A binder for the thiol:disulfide interchange protein DsbA faced a mixed chemical problem. The site combined exposed aromatic rings and prolines, which suit nonpolar partners, with charged side chains and backbone groups that are costly to remove from water. An 84-residue helical minibinder had to accommodate both.

Target sequence: SPAAPASGKDFEVMKSPQPVSAPAGKVEVIEFFWYGCPHCYEFEPTIEAWVKKQGNNIDFKRVPVAFRDDFLPHSKLFYAVSALGISEKVTPAIFNAIHKQKNYLLTPQAQADFLATQGVDKKKFMDAYNSFSVQGEVNQSAKLLKDYAIDGVPTVVVQGKYKTGPAYTNSIPGTAQVLDFLVKQVQDKKL

Starting binder sequence: MTEEEKEFEEAVKKFFDKAFKVAEIQREYVETKDPEKFDQLLMAFKELVETWKGLSEKQKETFLPFVRQELRMVEKLKKEREAQ

Structure prediction before any mutation:
């Protein structure tokens, strides 16, 4: 097989490791992503399948990224559908709306109208979107963006310390292989 | 939609029409390793940069992280191709 993933090539060791909040025995894996990013769109099926494959080995979280406030509606969208318990269900449709249908979903009304076609009540969505809980999550996501020094998406951080993603590997299947390697190294206490 | 929201969505459309093209060609190159696809990737990336340069200063700041990411990815592919 090819040489093992290499630090400084296939993944990066973060200068300022972040606290890990995963339950004991699980490896924390965080995907920083943006619905509008073409690379995130292409990566979605692979990371979804990889997360399912890992099962109880990992504690998987997503953090939406807004490099400028103009993109905050997408972060609010993520937390609103998460609060409604439907994020996994609607994520493919949201990506397809933006990337295939060129419906950019940059306003809450556009989001509500689109989600209604997916069976989501407009009032329930708008209430979640405008809630203090969602605003708090958005504020926290901005803090995480800075703390993790995220400068591109998608970026996957393993155990608060190892960054990887398609930009590191230039290969979506290769990123899944790097993630397998990192999780196993952490589990075996070699990293 | 406010005029500011309309202006921003127009910039998103203009920029990401080029960004989607770059991502598409990049995937095709990675899957095939066709040298002609790499040349097409470089041309598509150049068009993305020219489009970005034509945006307002505020919009340039907004999209700069994505331009930097695309540059890093293209440079990595170039190095890998040269090492073959």

All structures and effects on binding were computed, so they are plausible estimates rather than measurements.

Initially, the binder's first helix lay against target Trp34, Pro38, Tyr104 and Leu106, while its third ran from target Arg68 past His39 to Asn170. Each trial made several substitutions in the incumbent, the best design so far, and its outcome belonged to the whole set.

## Trial 1: Positions 9, 13, 20 and 77

Glu9 to Tyr, Lys13 to Trp, Phe20 to Ser and Leu77 to Gln made the binder far inferior to the starting design by the score. The new aromatic rings both packed against target Tyr104, but Ser20 only grazed target Pro38, where phenylalanine had covered Pro38, His99 and Lys102. Binder Val12 also lost its packing. These losses may have outweighed the gains.

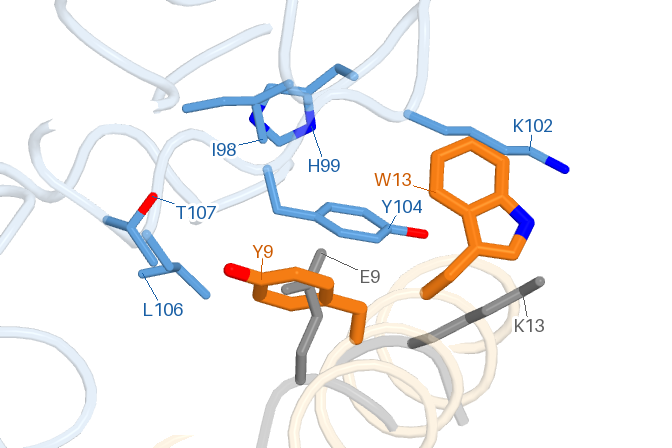
Glu9 to Tyr and Lys13 to Trp near target His99, Lys102, Tyr104 and Leu106, with old side chains gray, new ones orange and target residues blue. Here and below, any dashes link polar atoms that lie close in one sampled model; some don't hold up in repeat predictions, and the text doesn't count them.

## Trial 2: Positions 12, 59 and 62

Val12 to Gln, Gln59 to His and Thr62 to Asp were expected to help slightly, and the variant became the incumbent. Asp62 replaced a hydrogen bond to target Arg68 with a salt bridge, a benefit perhaps tempered by the like charge of target Asp70 nearby. Gln12 kept target Tyr104 and exchanged Leu106 for Trp34. Binder Asp17 and Lys58 gained salt bridges to target Lys102 and Asp70, respectively.

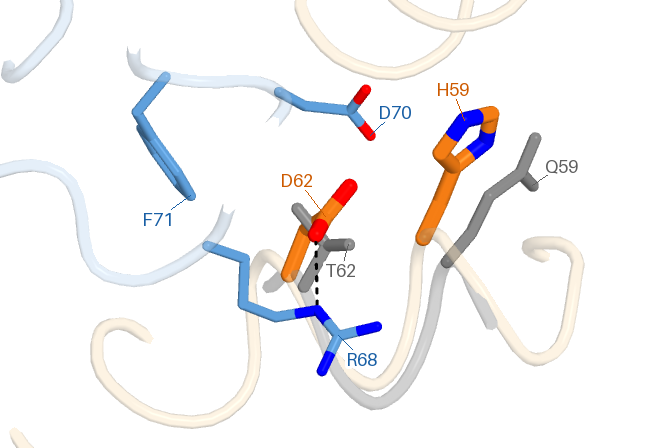
Thr62 to Asp and Gln59 to His beside target Arg68, Asp70 and Phe71.

## Trial 3: Positions 26, 58 and 62

Together, Gln26 to Met, Lys58 to Glu and Asp62 to Val were expected to hurt greatly. Although Met26 packed against target His39, Glu58 lost the salt bridge to target Asp70, and Val62 touched target Arg68 without balancing its charge. Removing both ion pairs probably loosened this end of the third helix.

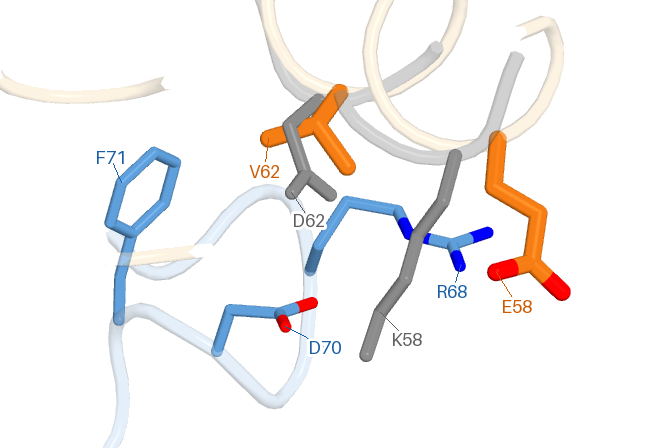
Asp62 to Val and Lys58 to Glu beside target Arg68, Asp70 and Phe71.

## Trial 4: Positions 8, 59 and 69

The variant with Phe8 to His, His59 to Tyr and Gln69 to Lys was far inferior by the score. Previously, Phe8 had rested on target Asp70 and Leu106, and Gln69 had hydrogen-bonded to the backbone of target Val153. The new binder could not be placed reliably, so its contacts offered no explanation.

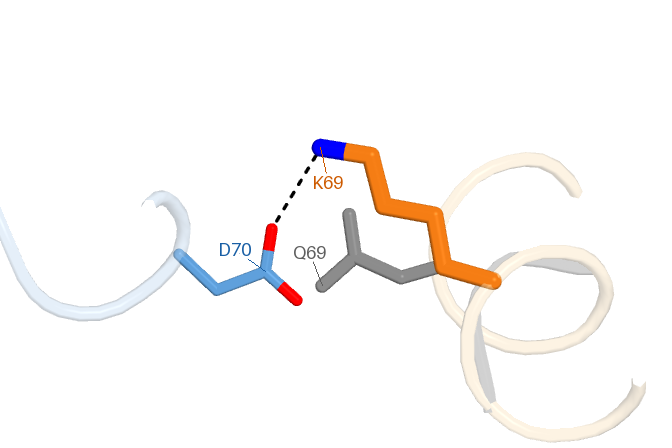
Gln69 to Lys with target Asp70, the old binder overlaid on the new pose.

## Trial 5: Positions 23, 62 and 73

Ala23 to Glu, Asp62 to Thr and Met73 to Leu gave a much inferior design by the score. Glu23 gained a hydrogen bond to target His39, but Thr62 gave up the salt bridge to target Arg68. Leu73, branched and shorter than methionine, no longer packed against target His39 and Ala167. Either loss could have contributed.

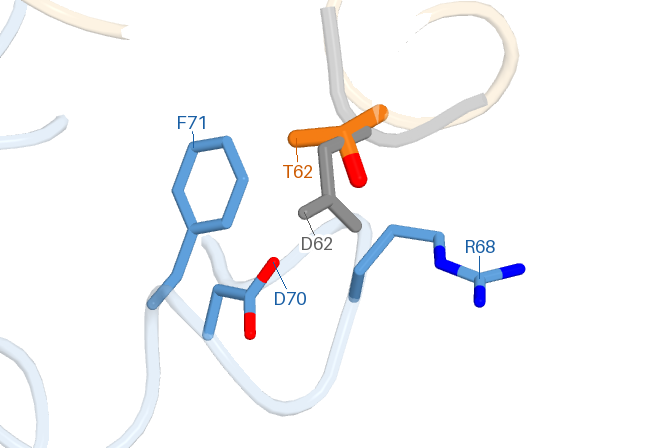
Asp62 to Thr near target Arg68, Asp70 and Phe71.

## Trial 6: Positions 12, 65 and 73

Changing Gln12 to Lys, Pro65 to Asp and Met73 to Leu was expected to hurt severely. No dependable arrangement of the complex emerged. In the incumbent, Gln12 had met target Trp34 and Tyr104, and Pro65 had met target Phe67. Burying new charges there may have been unfavorable, though the uncertain structure could not confirm it.

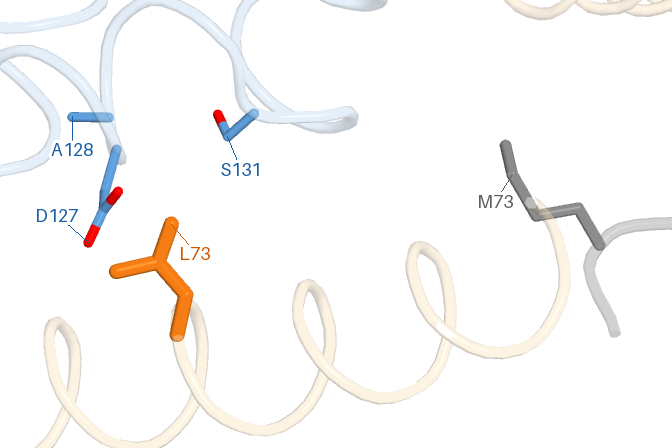
Met73 to Leu with target Asp127, Ala128 and Ser131, the old binder overlaid on the new pose.

## Trial 7: Positions 58, 66, 69 and 76

By the score, Lys58 to Ser, Phe66 to Ile, Gln69 to Ser and Lys76 to Asp were a far inferior combination. Phe66 had nestled among target Trp34, Cys37, Phe67, Phe71 and Val153, while binder Gln69 and Lys76 had hydrogen-bonded to the target backbone. Shorter side chains plausibly could not reach these partners, but the variant's placement was too uncertain to tell.

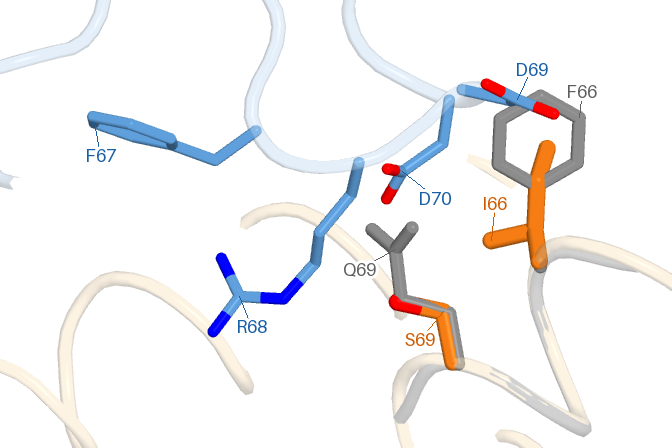
Phe66 to Ile and Gln69 to Ser with target Phe67 through Asp70, the old binder overlaid on the new pose.

## Trial 8: Positions 23, 47, 64 and 72

Ala23 to Met, Glu47 to Asp, Leu64 to Lys and Arg72 to Lys were expected to help, and all were carried forward. Where alanine had scarcely reached target His39 and Glu42, Met23 packed against both and against Pro38. Binder positions 47 and 64 made no steady contact, and Lys72 lost arginine's salt bridge to target Asp151. Filling space with the flexible methionine was therefore the likeliest benefit, although it was not tested alone.

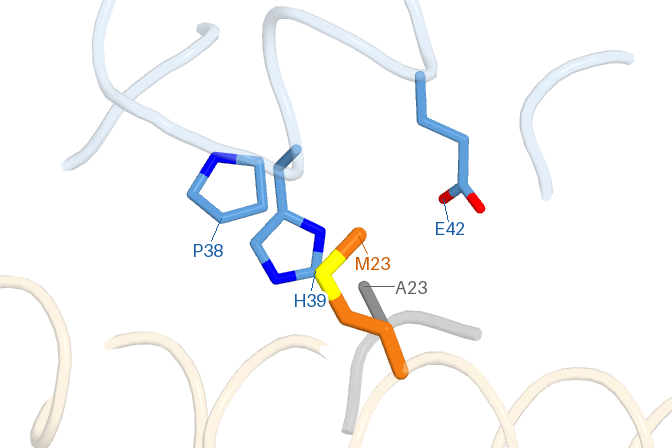
Ala23 to Met beside target Pro38, His39 and Glu42.

## Trial 9: Positions 9, 13 and 27

With Glu9 to Trp, Lys13 to Tyr and Arg27 to His, the design was far inferior to the new incumbent by the score. Glu9 and Lys13 had both lain against target Tyr104, and Arg27 had paired with target Glu42. A shorter, mostly neutral histidine would be a poor substitute in that salt bridge, but an unreliable pose left the cause unresolved.

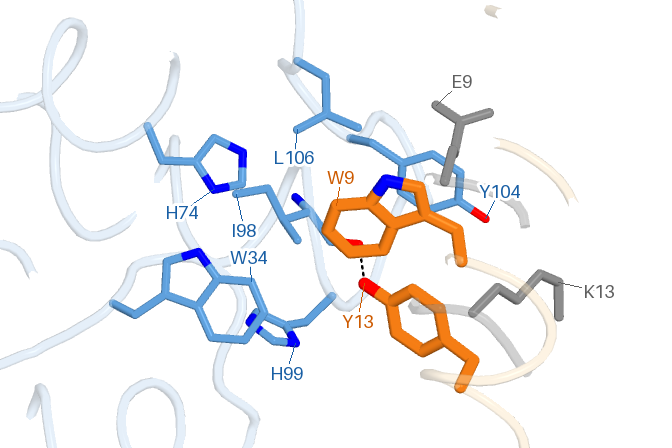
Glu9 to Trp and Lys13 to Tyr with target Trp34, His99, Tyr104 and Leu106.

## Trial 10: Positions 62, 63 and 77

The substitutions Asp62 to Tyr, Phe63 to Val and Leu77 to Asn were expected to hurt badly. Tyr62 packed against target Trp34 and Phe71 with no bridge to Arg68, and Val63 lost phenylalanine's contact with target Phe71. Binder Gln12 also left its partners, suggesting that the interface had shifted more widely.

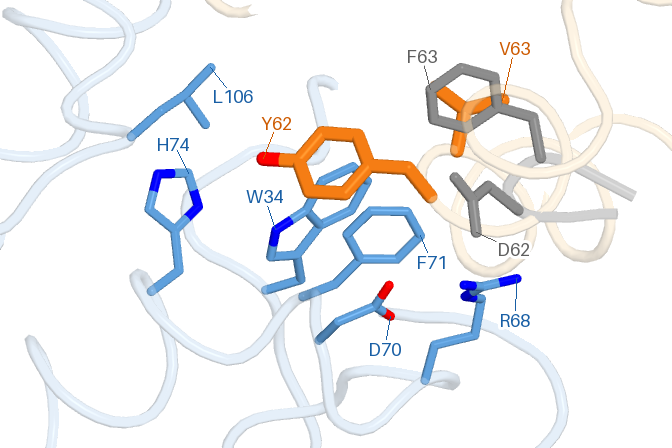
Asp62 to Tyr and Phe63 to Val near target Trp34, Arg68, Asp70 and Phe71.

## Trial 11: Positions 12, 20, 59 and 62

Gln12 to Phe, Phe20 to Glu, His59 to Val and Asp62 to Ser proved inferior by the score. Phe12 added packing against target Gly36 and Leu106, and Glu20 traded target Tyr41 and His99 for a salt bridge with Lys102. Ser62 hydrogen-bonded to target Asp70. Binder positions 58 and 62 lost their salt bridges while Glu61 gained one, so the contacts revealed no clear cause.

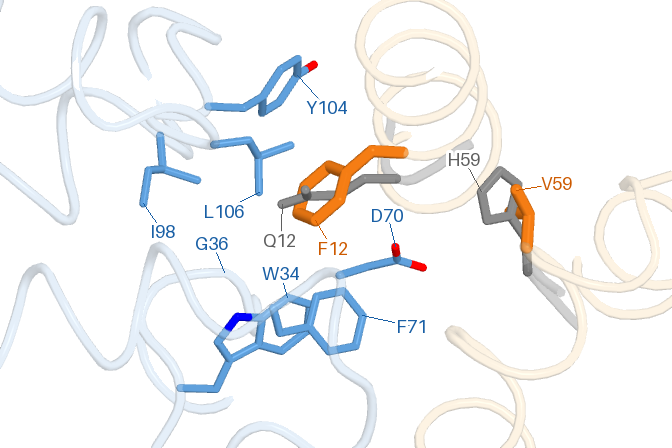
Gln12 to Phe and His59 to Val with target Trp34, Gly36, Asp70, Tyr104 and Leu106.

## Trial 12: Positions 12, 27 and 69

Combining Gln12 to Thr, Arg27 to Lys and Gln69 to Trp was expected to hurt. Lys27 preserved the bridge to target Glu42, and Trp69 kept the backbone hydrogen bond to target Val153 while covering more surface. However, Thr12 lost target Trp34, and binder Phe66 lost target Cys37 and Val153. The bulky indole may have gained its packing at a neighbor's expense.

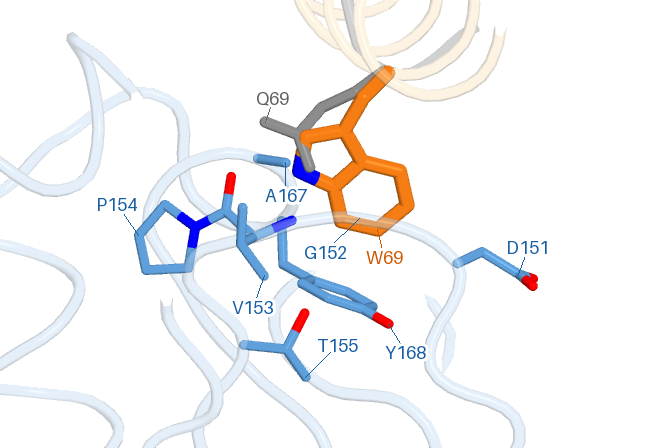
Gln69 to Trp among target Asp151, Gly152, Val153, Ala167 and Tyr168.

## Trial 13: Positions 12, 26, 69 and 76

Gln12 to Phe, Gln26 to His, Gln69 to Ile and Lys76 to Tyr left the score essentially unchanged, and the incumbent stayed. Phe12 added contacts with target Phe71 and Leu106, and His26 maintained a hydrogen bond to target Asn170. Ile69 and Tyr76 lost the hydrogen bonds to the target backbone. Extra nonpolar packing may have offset those polar losses.

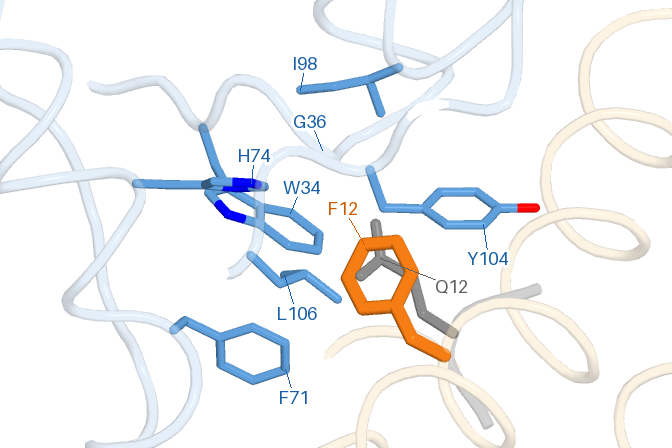
Gln12 to Phe among target Trp34, Phe71, Tyr104 and Leu106.

## Trial 14: Positions 19, 20 and 60

The variant with Ala19 to Leu, Phe20 to Glu and Lys60 to Arg was slightly superior by the score and became the incumbent. Leu19 reached target Pro38, which alanine had not. Glu20 also lay against that proline, exchanging contacts with target Tyr41 and His99 for a salt bridge to Lys102. Binder Arg60 made no steady contact. The new packing and ion pair together probably compensated for the missing ring.

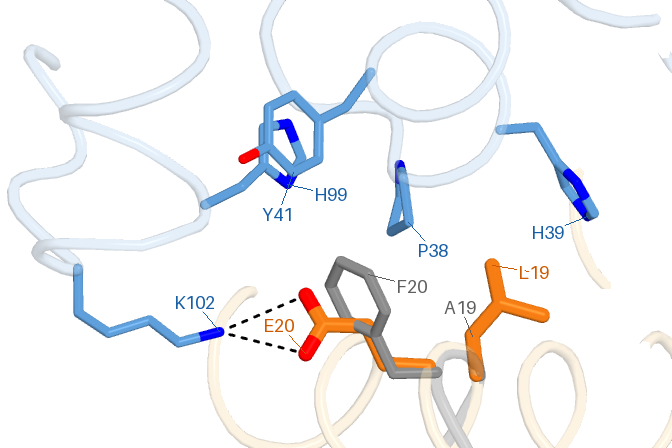
Phe20 to Glu and Ala19 to Leu near target Pro38, Tyr41, His99 and Lys102.

## Trial 15: Positions 8, 23 and 70

Phe8 to His, Met23 to Thr and Glu70 to Tyr were expected to hurt greatly. The set removed nonpolar interface side chains along with the glutamate that had hydrogen-bonded to target His39. Disturbing the surroundings of that histidine may have mattered, but the modelled complex was too uncertain to interpret.

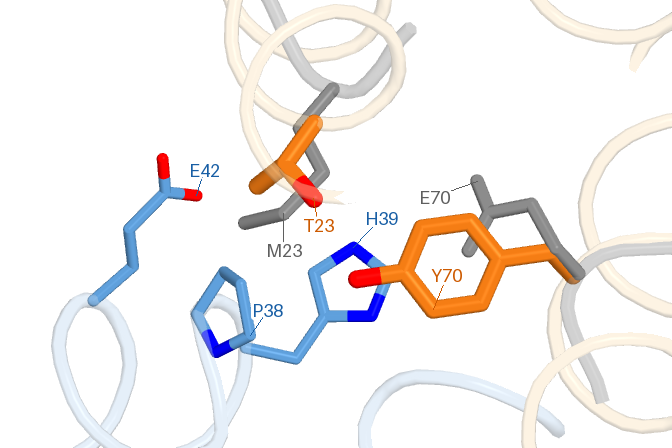
Met23 to Thr and Glu70 to Tyr with target Pro38, His39 and Glu42.

## Trial 16: Positions 9, 13 and 23

After Glu9 to Ile, Lys13 to Trp and Met23 to His, the binder was far inferior by the score. Ile9 kept glutamate's partners, but Trp13 only brushed target Tyr104. His23 hydrogen-bonded to target His39 while losing Pro38 and Glu42. Binder Asp17 and Glu20 also lost their salt bridges to target Lys102, suggesting a poorer fit along the first helix.

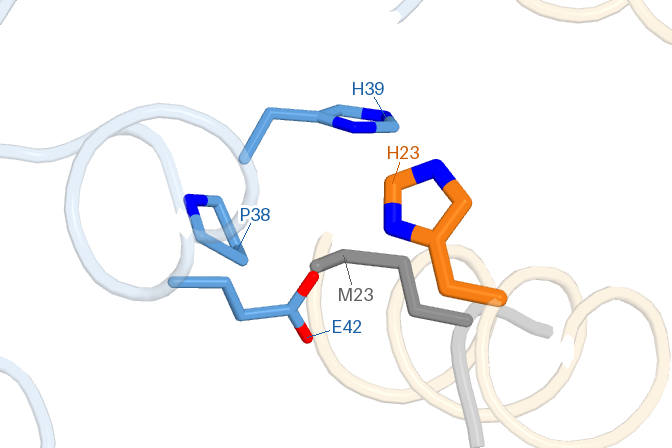
Met23 to His beside target Pro38, His39 and Glu42.

## Trial 17: Positions 12, 58 and 62

Gln12 to Phe, Lys58 to Pro and Asp62 to Ser were expected to make little difference and were not kept. Pro58 and Ser62 lacked the old salt bridges, but the serine hydrogen-bonded to both target Arg68 and Asp70, and Phe12 added target Gly36. These contacts, with relief of the repulsion between aspartates, may have balanced the losses.

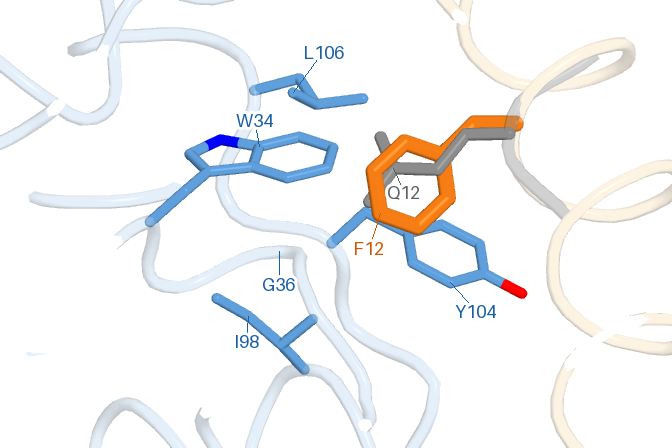
Gln12 to Phe near target Trp34, Gly36 and Tyr104.

## Trial 18: Positions 13, 30, 58 and 61

Lys13 to Phe, Val30 to Tyr, Lys58 to Tyr and Glu61 to Asp scored about level with the incumbent, which was retained. Phe13 packed against target Lys102 and Tyr104, Tyr30 against target Asn170 and Ser171, and Tyr58 against target Arg68 and Asp70. Asp61 gained a salt bridge to target Arg68, but those from binder positions 17 and 58 disappeared, apparently an even exchange.

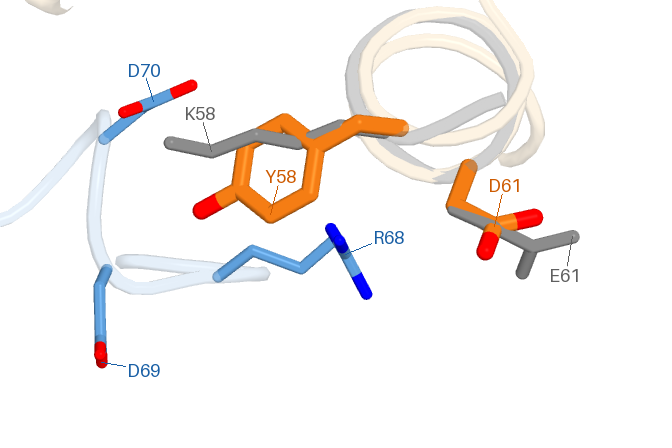
Lys58 to Tyr and Glu61 to Asp beside target Arg68, Asp69 and Asp70.

## The resulting design

The best design came from trial 14 and also carried the substitutions of trials 2 and 8. It was far superior to the start by the score, with a confidently predicted interface.

Final binder sequence: MTEEEKEFEEAQKKFFDKLEKVMEIQREYVETKDPEKFDQLLMAFKDLVETWKGLSEKHREDFKPFVRQELKMVEKLKKEREAQ

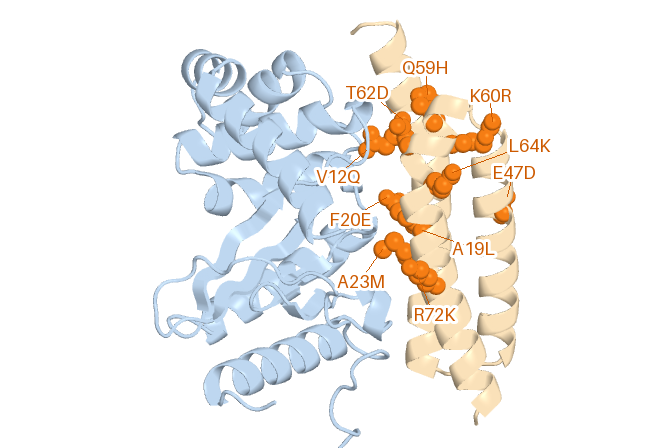
The final complex, with the target pale blue, the binder pale orange and side chains that differ from the start as orange spheres.

The predictions favored a nonpolar center. Binder Phe66 sat among target Trp34, Phe67 and Phe71, while binder Phe16, Leu19 and Met23 covered target Pro38. Binder Phe8, Phe63 and Met73 extended this packing. Around it, the favored design matched charges: acids at binder positions 17 and 20 for target Lys102, a base at 27 for target Glu42, and Lys58 and Asp62 for target Asp70 and Arg68. Binder Gln69 and Lys76 supplied hydrogen bonds to the target backbone, and binder Glu70 supplied one to target His39.

The polar contacts at binder positions 58, 62, 69 and 76 appeared replaceable when other contacts compensated. Since substitutions always came in groups, such assignments remained inferences. On balance, the predictions argued against shrinking the central nonpolar side chains or making them polar, removing salt bridges without compensation, and adding large rings that cost neighboring residues their contacts.